Researcher: A tryptophan sits among phenylalanines at this site on a bacterial non-canonical purine NTP phosphatase/PRRC1 domain-containing protein. The binder is a 64-residue minibinder.

Target: MIYYVTGSQHKFEGAKSHLADHGIKIRQKVMPIIEIQSDSTTEIAVDKAKNAFAVLKQPLFVNDSGWAIPALNGFPGAFMAFVNKWFTAEDFIALMKGKKNREVVLKQVVVYIDRKTIKVFEQSIVGKILTKASRVSGRPSEMISSFSDGKTSETELRTKGVRAFEAEAELWHKLANWLKKNRRS

Starting binder: KTDVQKALETLIKRFTKNKKKVLKALEDIEDSGDNDGDIIRKLKNIAFNFAMVIKMFRKALKAE

The two are predicted to dock like this:
Amino acid sequence: MIYYVTGSQHKFEGAKSHLADHGIKIRQKVMPIIEIQSDSTTEIAVDKAKNAFAVLKQPLFVNDSGWAIPALNGFPGAFMAFVNKWFTAEDFIALMKGKKNREVVLKQVVVYIDRKTIKVFEQSIVGKILTKASRVSGRPSEMISSFSDGKTSETELRTKGVRAFEAEAELWHKLANWLKKNRRS
Amino acid sequence: KTDVQKALETLIKRFTKNKKKVLKALEDIEDSGDNDGDIIRKLKNIAFNFAMVIKMFRKALKAE
Repeated sequence: MIYYVTGSQHKFEGAKSHLADHGIKIRQKVMPIIEIQSDSTTEIAVDKAKNAFAVLKQPLFVNDSGWAIPALNGFPGAFMAFVNKWFTAEDFIALMKGKKNREVVLKQVVVYIDRKTIKVFEQSIVGKILTKASRVSGRPSEMISSFSDGKTSETELRTKGVRAFEAEAELWHKLANWLKKNRRS
Repeated sequence: KTDVQKALETLIKRFTKNKKKVLKALEDIEDSGDNDGDIIRKLKNIAFNFAMVIKMFRKALKAE
């Protein structure tokens, strides 16, 4: 049995759905984990995995992400979740006014850990910062970014029935393939 | 000043004000003798995040 240590039901359901495509079953484990203070998404994720394993002592994985605008020198990076609580969508639009490079990079990190092994999986996906906020409400970053066609916001995409974390399917594929080769399910 | 410079200055002021509120809340908890370690840890993390994001704003403002 492999646990996904997350307090986010949304993250768990997305991972469960994608990993089920590969015949891998997971259970959610909610537990308090002290996160180190770092601007490195990978460092944060590795430390989370080690701390969770010290308590749970069962095979598990954790996830962390970074969301960075190159034209803003990588802002907000690992602080995206925090910035989403304190920004409006219009704050992002104002910072991006007149910027020619409108790329945004979503970095996803999954760290698997068991008694013998720590394994890190990373994926970066490039999207676009929109010039206008979506009319579909949601997290500010999702109202002004598109990782699909560069025009449809992430909040609008959800109203069209797109499976959660579909843009990150390759990350779950990497984890699933490694698990099949390196563990009995 | 450009629109971006004005936006950054506004964000710095807004985030600095909120950081001060968090630091005041920490001071009040310590003065009251409330020893809820979880709340203290969460507030310290919030204060750290404010400081880091303000630093990013100031760096961006210098580059404008």

How do they meet?

Modeller: Every structure and outcome here is a prediction, with no binding measurements behind it. Two binder helices cover the target's W86 and its neighbours F75, F79, F82 and F87. Charged target residues, including E35, D91 and K97, border this oily patch.

Researcher: The first round combines F15Y and F48L. Binder F15 rests on target W86 and F87, and F48 on Q37 and F79. Is this variant predicted to bind better?

Modeller: No, predicted far worse than the start, with no reliable placement on the target. An added hydroxyl or a lost ring could disturb the packing, but the pair hides which matters.

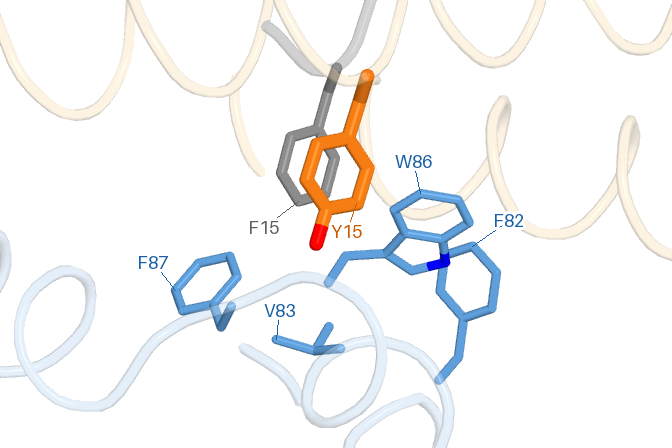
F15Y near target W86 and F87, with the old side chain gray, the new one orange and target residues blue. Here and below, any dashes link polar atoms that lie close in one sampled model; a bond that most other predictions lack is treated as absent in the text.

Researcher: Binder M56 lies against target F75, P76 and F79. Is M56Q expected to keep, gain or lose binding?

Modeller: It is likely to lose binding, and its position becomes uncertain. Glutamine has similar reach, but its polar amide probably suits these rings less than methionine does.

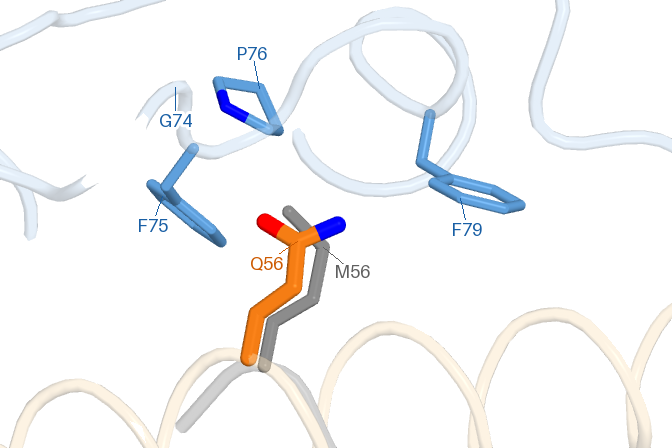
M56Q beside target F75, P76 and F79.

Researcher: Binder F57 meets target F75 and F87. Does F57S represent a predicted improvement?

Modeller: No, a large regression, without a dependable binding arrangement. Small, polar serine presumably leaves a gap where the ring fitted.

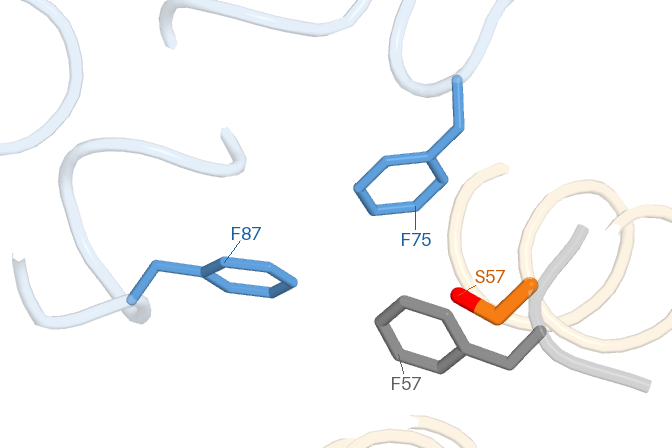
F57S with target F75 and F87.

Researcher: Binder L11 touches target F87, D91 and L95. With L11M, would the modelled hold be firmer?

Modeller: No, about as firm as before, so the start remains the running best. Methionine keeps F87 and D91 but loses L95, while binder A7 picks up target A94. Another greasy side chain of similar size seems acceptable.

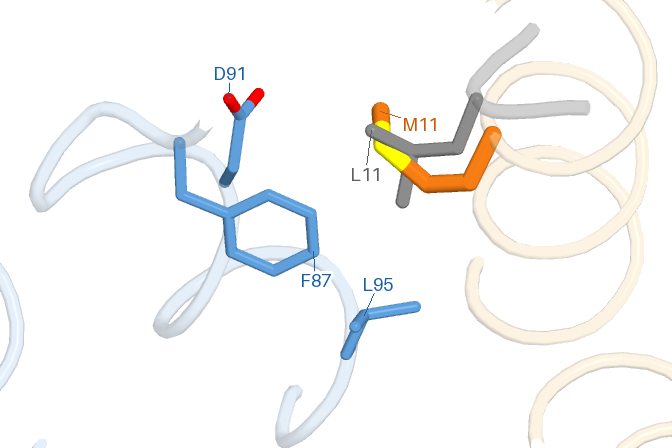
L11M among target F87, D91 and L95.

Researcher: Next come R14F and M56S. Binder R14 hydrogen-bonds to the target's W86 backbone and forms a salt bridge with D91; M56 covers F75, P76 and F79. Does the pair raise, lower or preserve predicted binding?

Modeller: It lowers it sharply, and no convincing complex emerges. Phenylalanine cannot make arginine's polar links, and serine lacks methionine's reach. Either loss could be responsible.

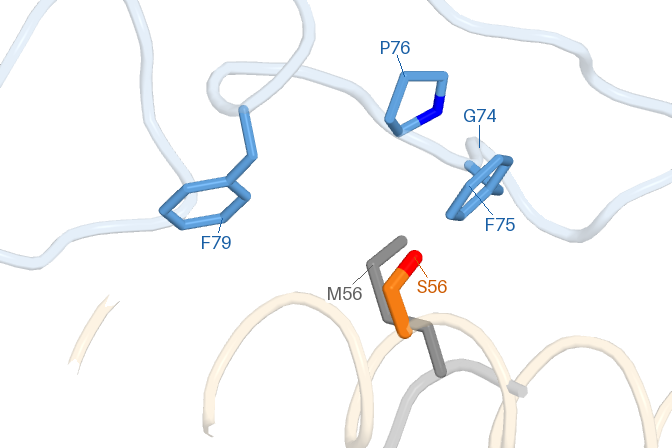
M56S next to target F75, P76 and F79.

Researcher: Binder F50 contacts target F82 and W86, and F57 contacts F75 and F87. Suppose F50Y and F57Y were present. Would we expect a poorer binder?

Modeller: Yes, a much poorer one, with no settled placement. Both rings remain, so perhaps one or both hydroxyls lack room or a hydrogen-bond partner.

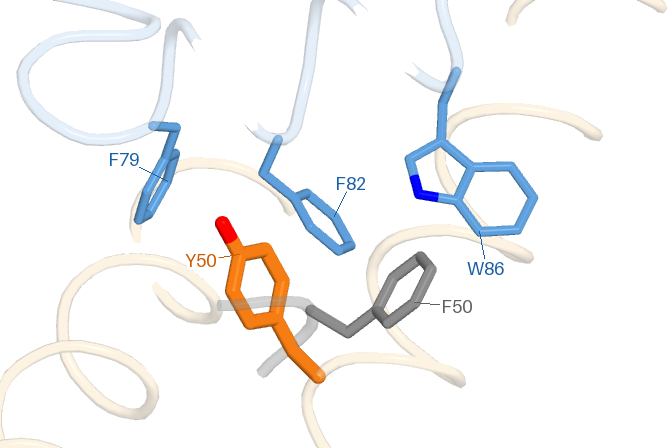
F50Y near target F79, F82 and W86.

Researcher: Is F50M alone, replacing that ring against target F82 and W86, predicted to be better?

Modeller: No, predicted far worse, and the docking is unreliable. Methionine is hydrophobic too, which suggests that this spot needs phenylalanine's broad, flat shape.

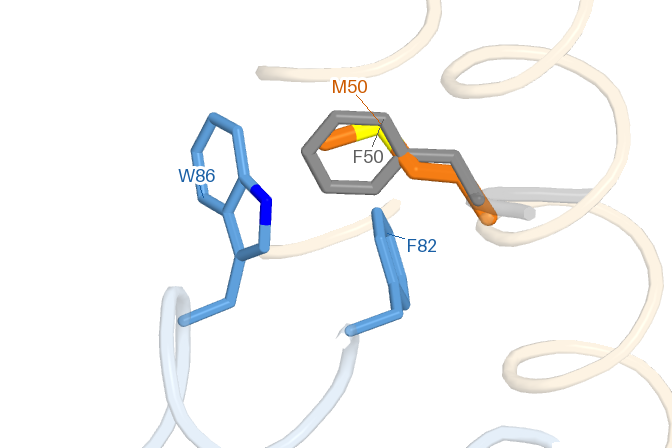
F50M beside target F82 and W86.

Researcher: Binder N49 leans on target F79 and F82. Should we expect N49K to keep, gain or lose binding?

Modeller: It is likely to gain a great deal, and becomes the running best. Lysine keeps both ring contacts and adds a salt bridge to target E35. Binder V4 also reaches target K97, and F48 reaches S38. Lysine probably fits because its hydrocarbon stem can lie along the rings while its charged tip meets the acid.

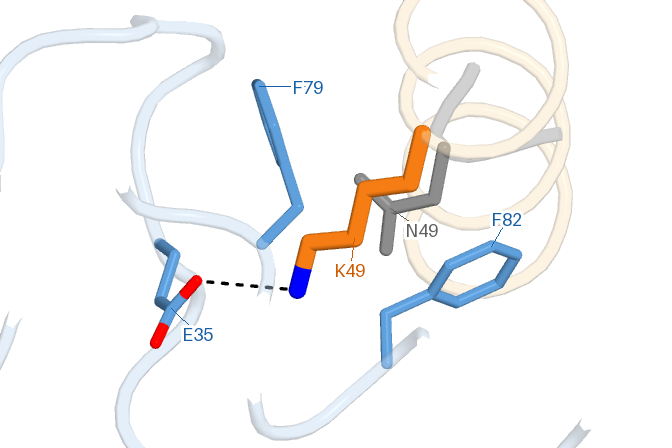
N49K with target E35, F79 and F82.

Researcher: With K49 in place, binder L11 touches target F87 and L95, and F57 touches F75 and F87. Are L11D and F57V together a predicted improvement?

Modeller: No, a severe regression, leaving no trustworthy arrangement. Aspartate brings negative charge to an oily spot near target D91, and valine is much smaller than phenylalanine. Both are plausible causes.

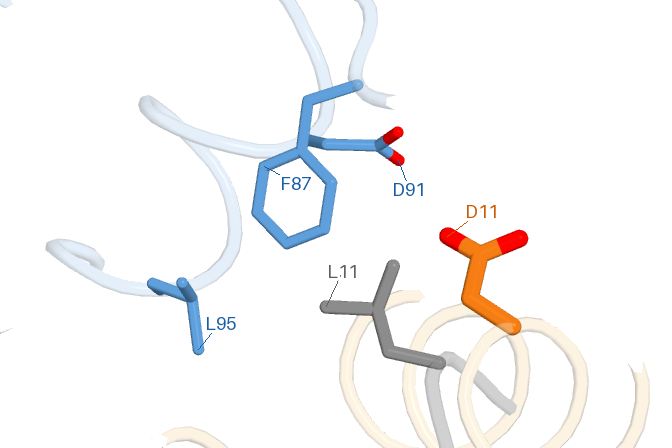
L11D among target F87, D91 and L95.

Researcher: Binder L8 nestles against target L95. Would L8D give a firmer hold in the prediction?

Modeller: No, a far weaker one, and where the binder sits is unclear. Burying a carboxylate against leucine would cost it water without supplying a partner.

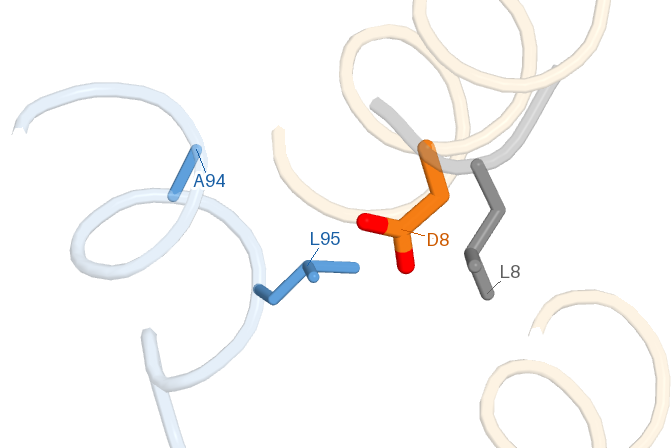
L8D near target A94 and L95.

Researcher: Now K6R with A60L. Binder K6 has no lasting target contact, and A60 just grazes target N73. Is predicted binding raised, lowered or preserved?

Modeller: Raised, and both mutations join K49 in the running best. L60 settles against target L72 and N73, although binder F48 loses S38. R6 still has no consistent contact, so leucine filling spare room is the likelier explanation, though the pair doesn't prove it.

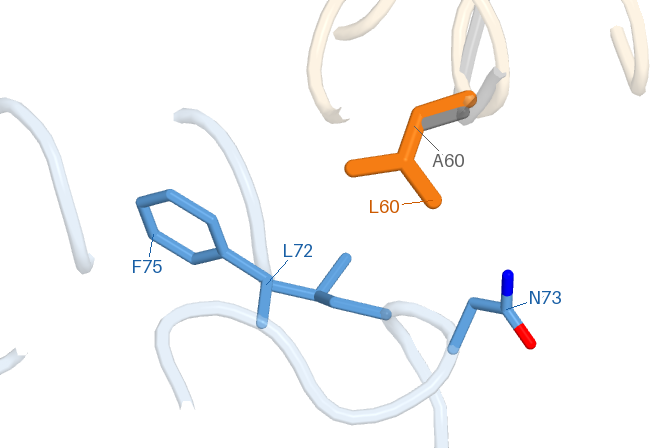
A60L beside target L72, N73 and F75.

Researcher: Binder A7 only brushes target A94 and L95, as K44 does Q37. Suppose A7R and K44E were added. Would the predicted binder be poorer?

Modeller: Yes, poorer. Yet R7 forms a salt bridge with target D91 and lies against A94 and L95, while E44 still skims Q37. Binder K42 gains target I34, and N45 hydrogen-bonds to Q37 and the E35 backbone. Only binder D3's packing against K97 is lost, so the contacts don't readily explain the decline.

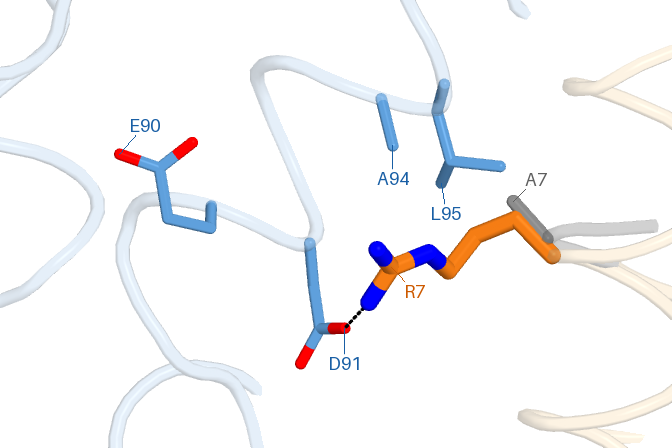
A7R with target E90, D91, A94 and L95.

Researcher: Now A7R, at that same light contact, comes with E27K, where binder E27 has no regular target partner. Is this predicted to be better?

Modeller: No, predicted worse. R7 makes the same contacts, K27 finds no steady partner, and binder F48 regains target S38. Binder D3 again loses its packing on K97, and L11 loses D91. Arginine may crowd its neighbours, which would fit both rounds, but it never appears alone.

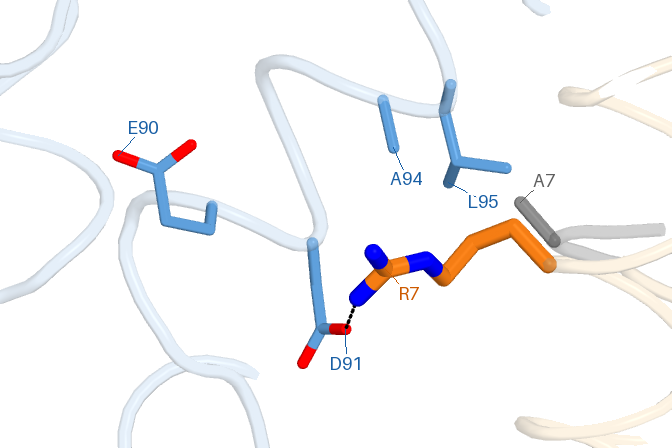
A7R near target D91, A94 and L95.

Researcher: M56Q returns, this time in the running best, where methionine still spans target F75, P76 and F79. Is binding expected to hold, rise or fall?

Modeller: It is likely to fall. Glutamine touches F75 and hydrogen-bonds to the P76 backbone, but gives up F79. Binder F48 gains target S38, and D3 loses its packing on K97. The hydrogen bond apparently fails to repay the lost hydrophobic contact.

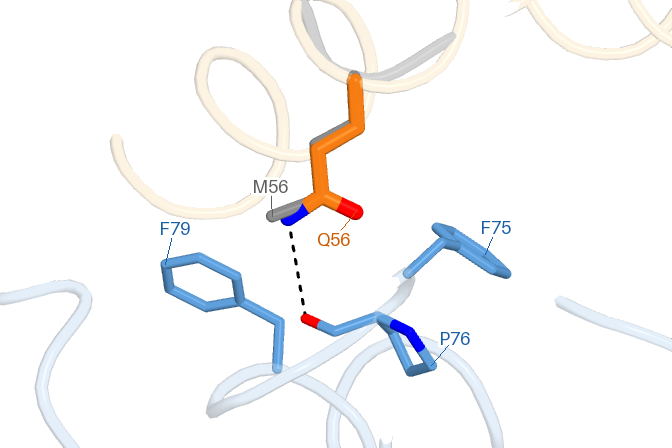
M56Q against target F75, P76 and F79.

Researcher: What about M56P with L60F? Binder M56 has those same partners, and L60 rests on target L72 and N73. Is that a predicted improvement?

Modeller: No, a large regression, with no credible placement. Proline may disrupt the second helix, and phenylalanine may be too bulky; their effects cannot be separated.

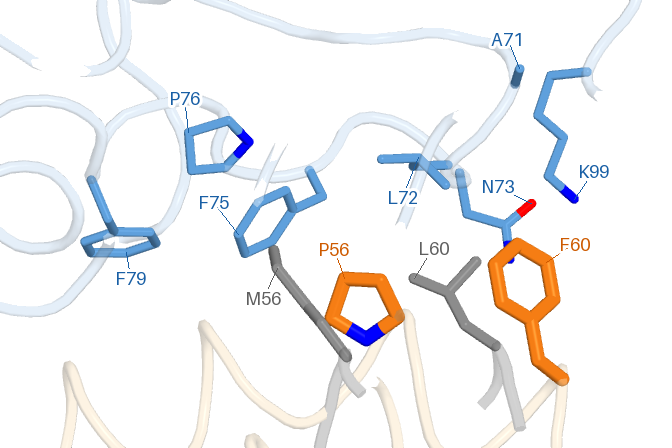
M56P and L60F near target L72, N73, F75, P76 and F79.

Researcher: Binder R14 links to target D91 and the W86 backbone, while L60 meets L72 and N73. Would R14W with L60V be expected to hold more firmly?

Modeller: No, much less firmly, and the complex is poorly defined. Tryptophan cannot form the salt bridge, while valine is shorter than leucine and less suited to helices. Either might account for it.

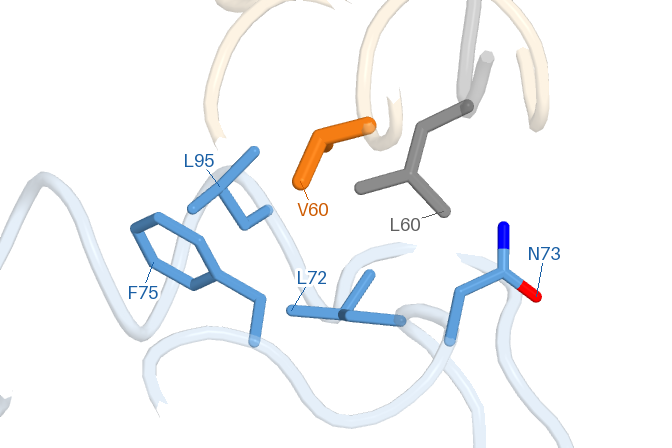
L60V beside target L72, N73 and F75.

Researcher: Binder F15 lies on target W86 and F87, and N18 on W86. Does F15Y with N18A raise, lower or preserve modelled binding?

Modeller: It lowers it greatly, although both new residues keep those partners. Binder M56 loses target P76 and F48 gains S38, which hardly explains so large a drop. Tyrosine's hydroxyl is a suspect, since both F15Y variants fare badly, but each carries another mutation.

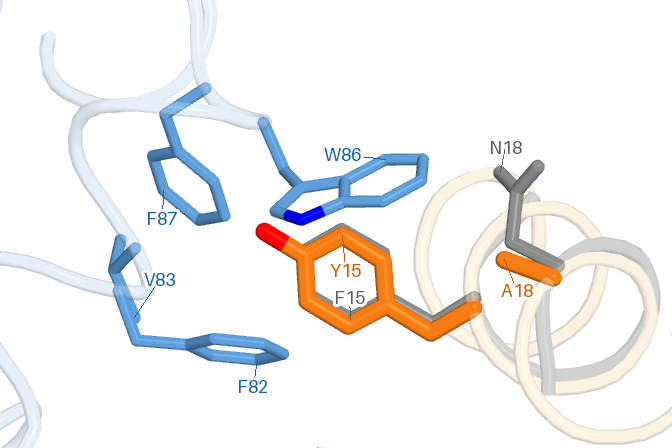
F15Y and N18A with target F82, V83, W86 and F87.

Researcher: Suppose L60S alone replaced the leucine against target L72 and N73. Would we expect a poorer binder?

Modeller: Yes, far poorer. Serine makes only glancing contact with either residue. This single mutation supports the idea that leucine's hydrophobic bulk matters here.

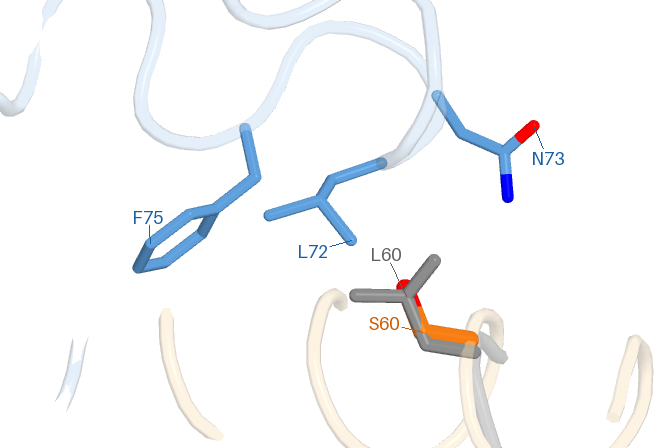
L60S near target L72, N73 and F75.

Researcher: Which design is best overall?

Modeller: The one carrying K6R, N49K and A60L. It is predicted to bind far better than the start, with a confidently modelled interface.

Final binder: KTDVQRALETLIKRFTKNKKKVLKALEDIEDSGDNDGDIIRKLKNIAFKFAMVIKMFRKLLKAE

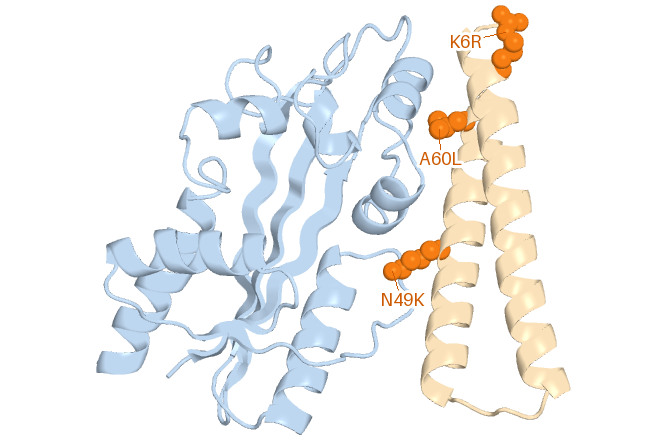
The final complex, with the target pale blue, the binder pale orange and side chains that differ from the start as orange spheres.

Researcher: What does this target want from a binder?

Modeller: The predictions favor hydrophobic side chains that fit its aromatic patch closely: phenylalanine at binder positions 50 and 57, and methionine at 56. Leucine suits 8, against target L95, and 60, against L72, while 11 accepts leucine or methionine. Keeping F15 and F48 looks prudent, though the evidence comes only from paired mutations.

At the rim, they favor lysine at binder 49, reaching across the rings to target E35. Binder R14, paired with target D91, also seems worth keeping, though it never changes alone. They disfavor small, polar or acidic replacements on the hydrophobic face and, less certainly, tyrosines for its phenylalanines or arginine at 7. An extra salt bridge or hydrogen bond seems to help only when the surrounding packing survives.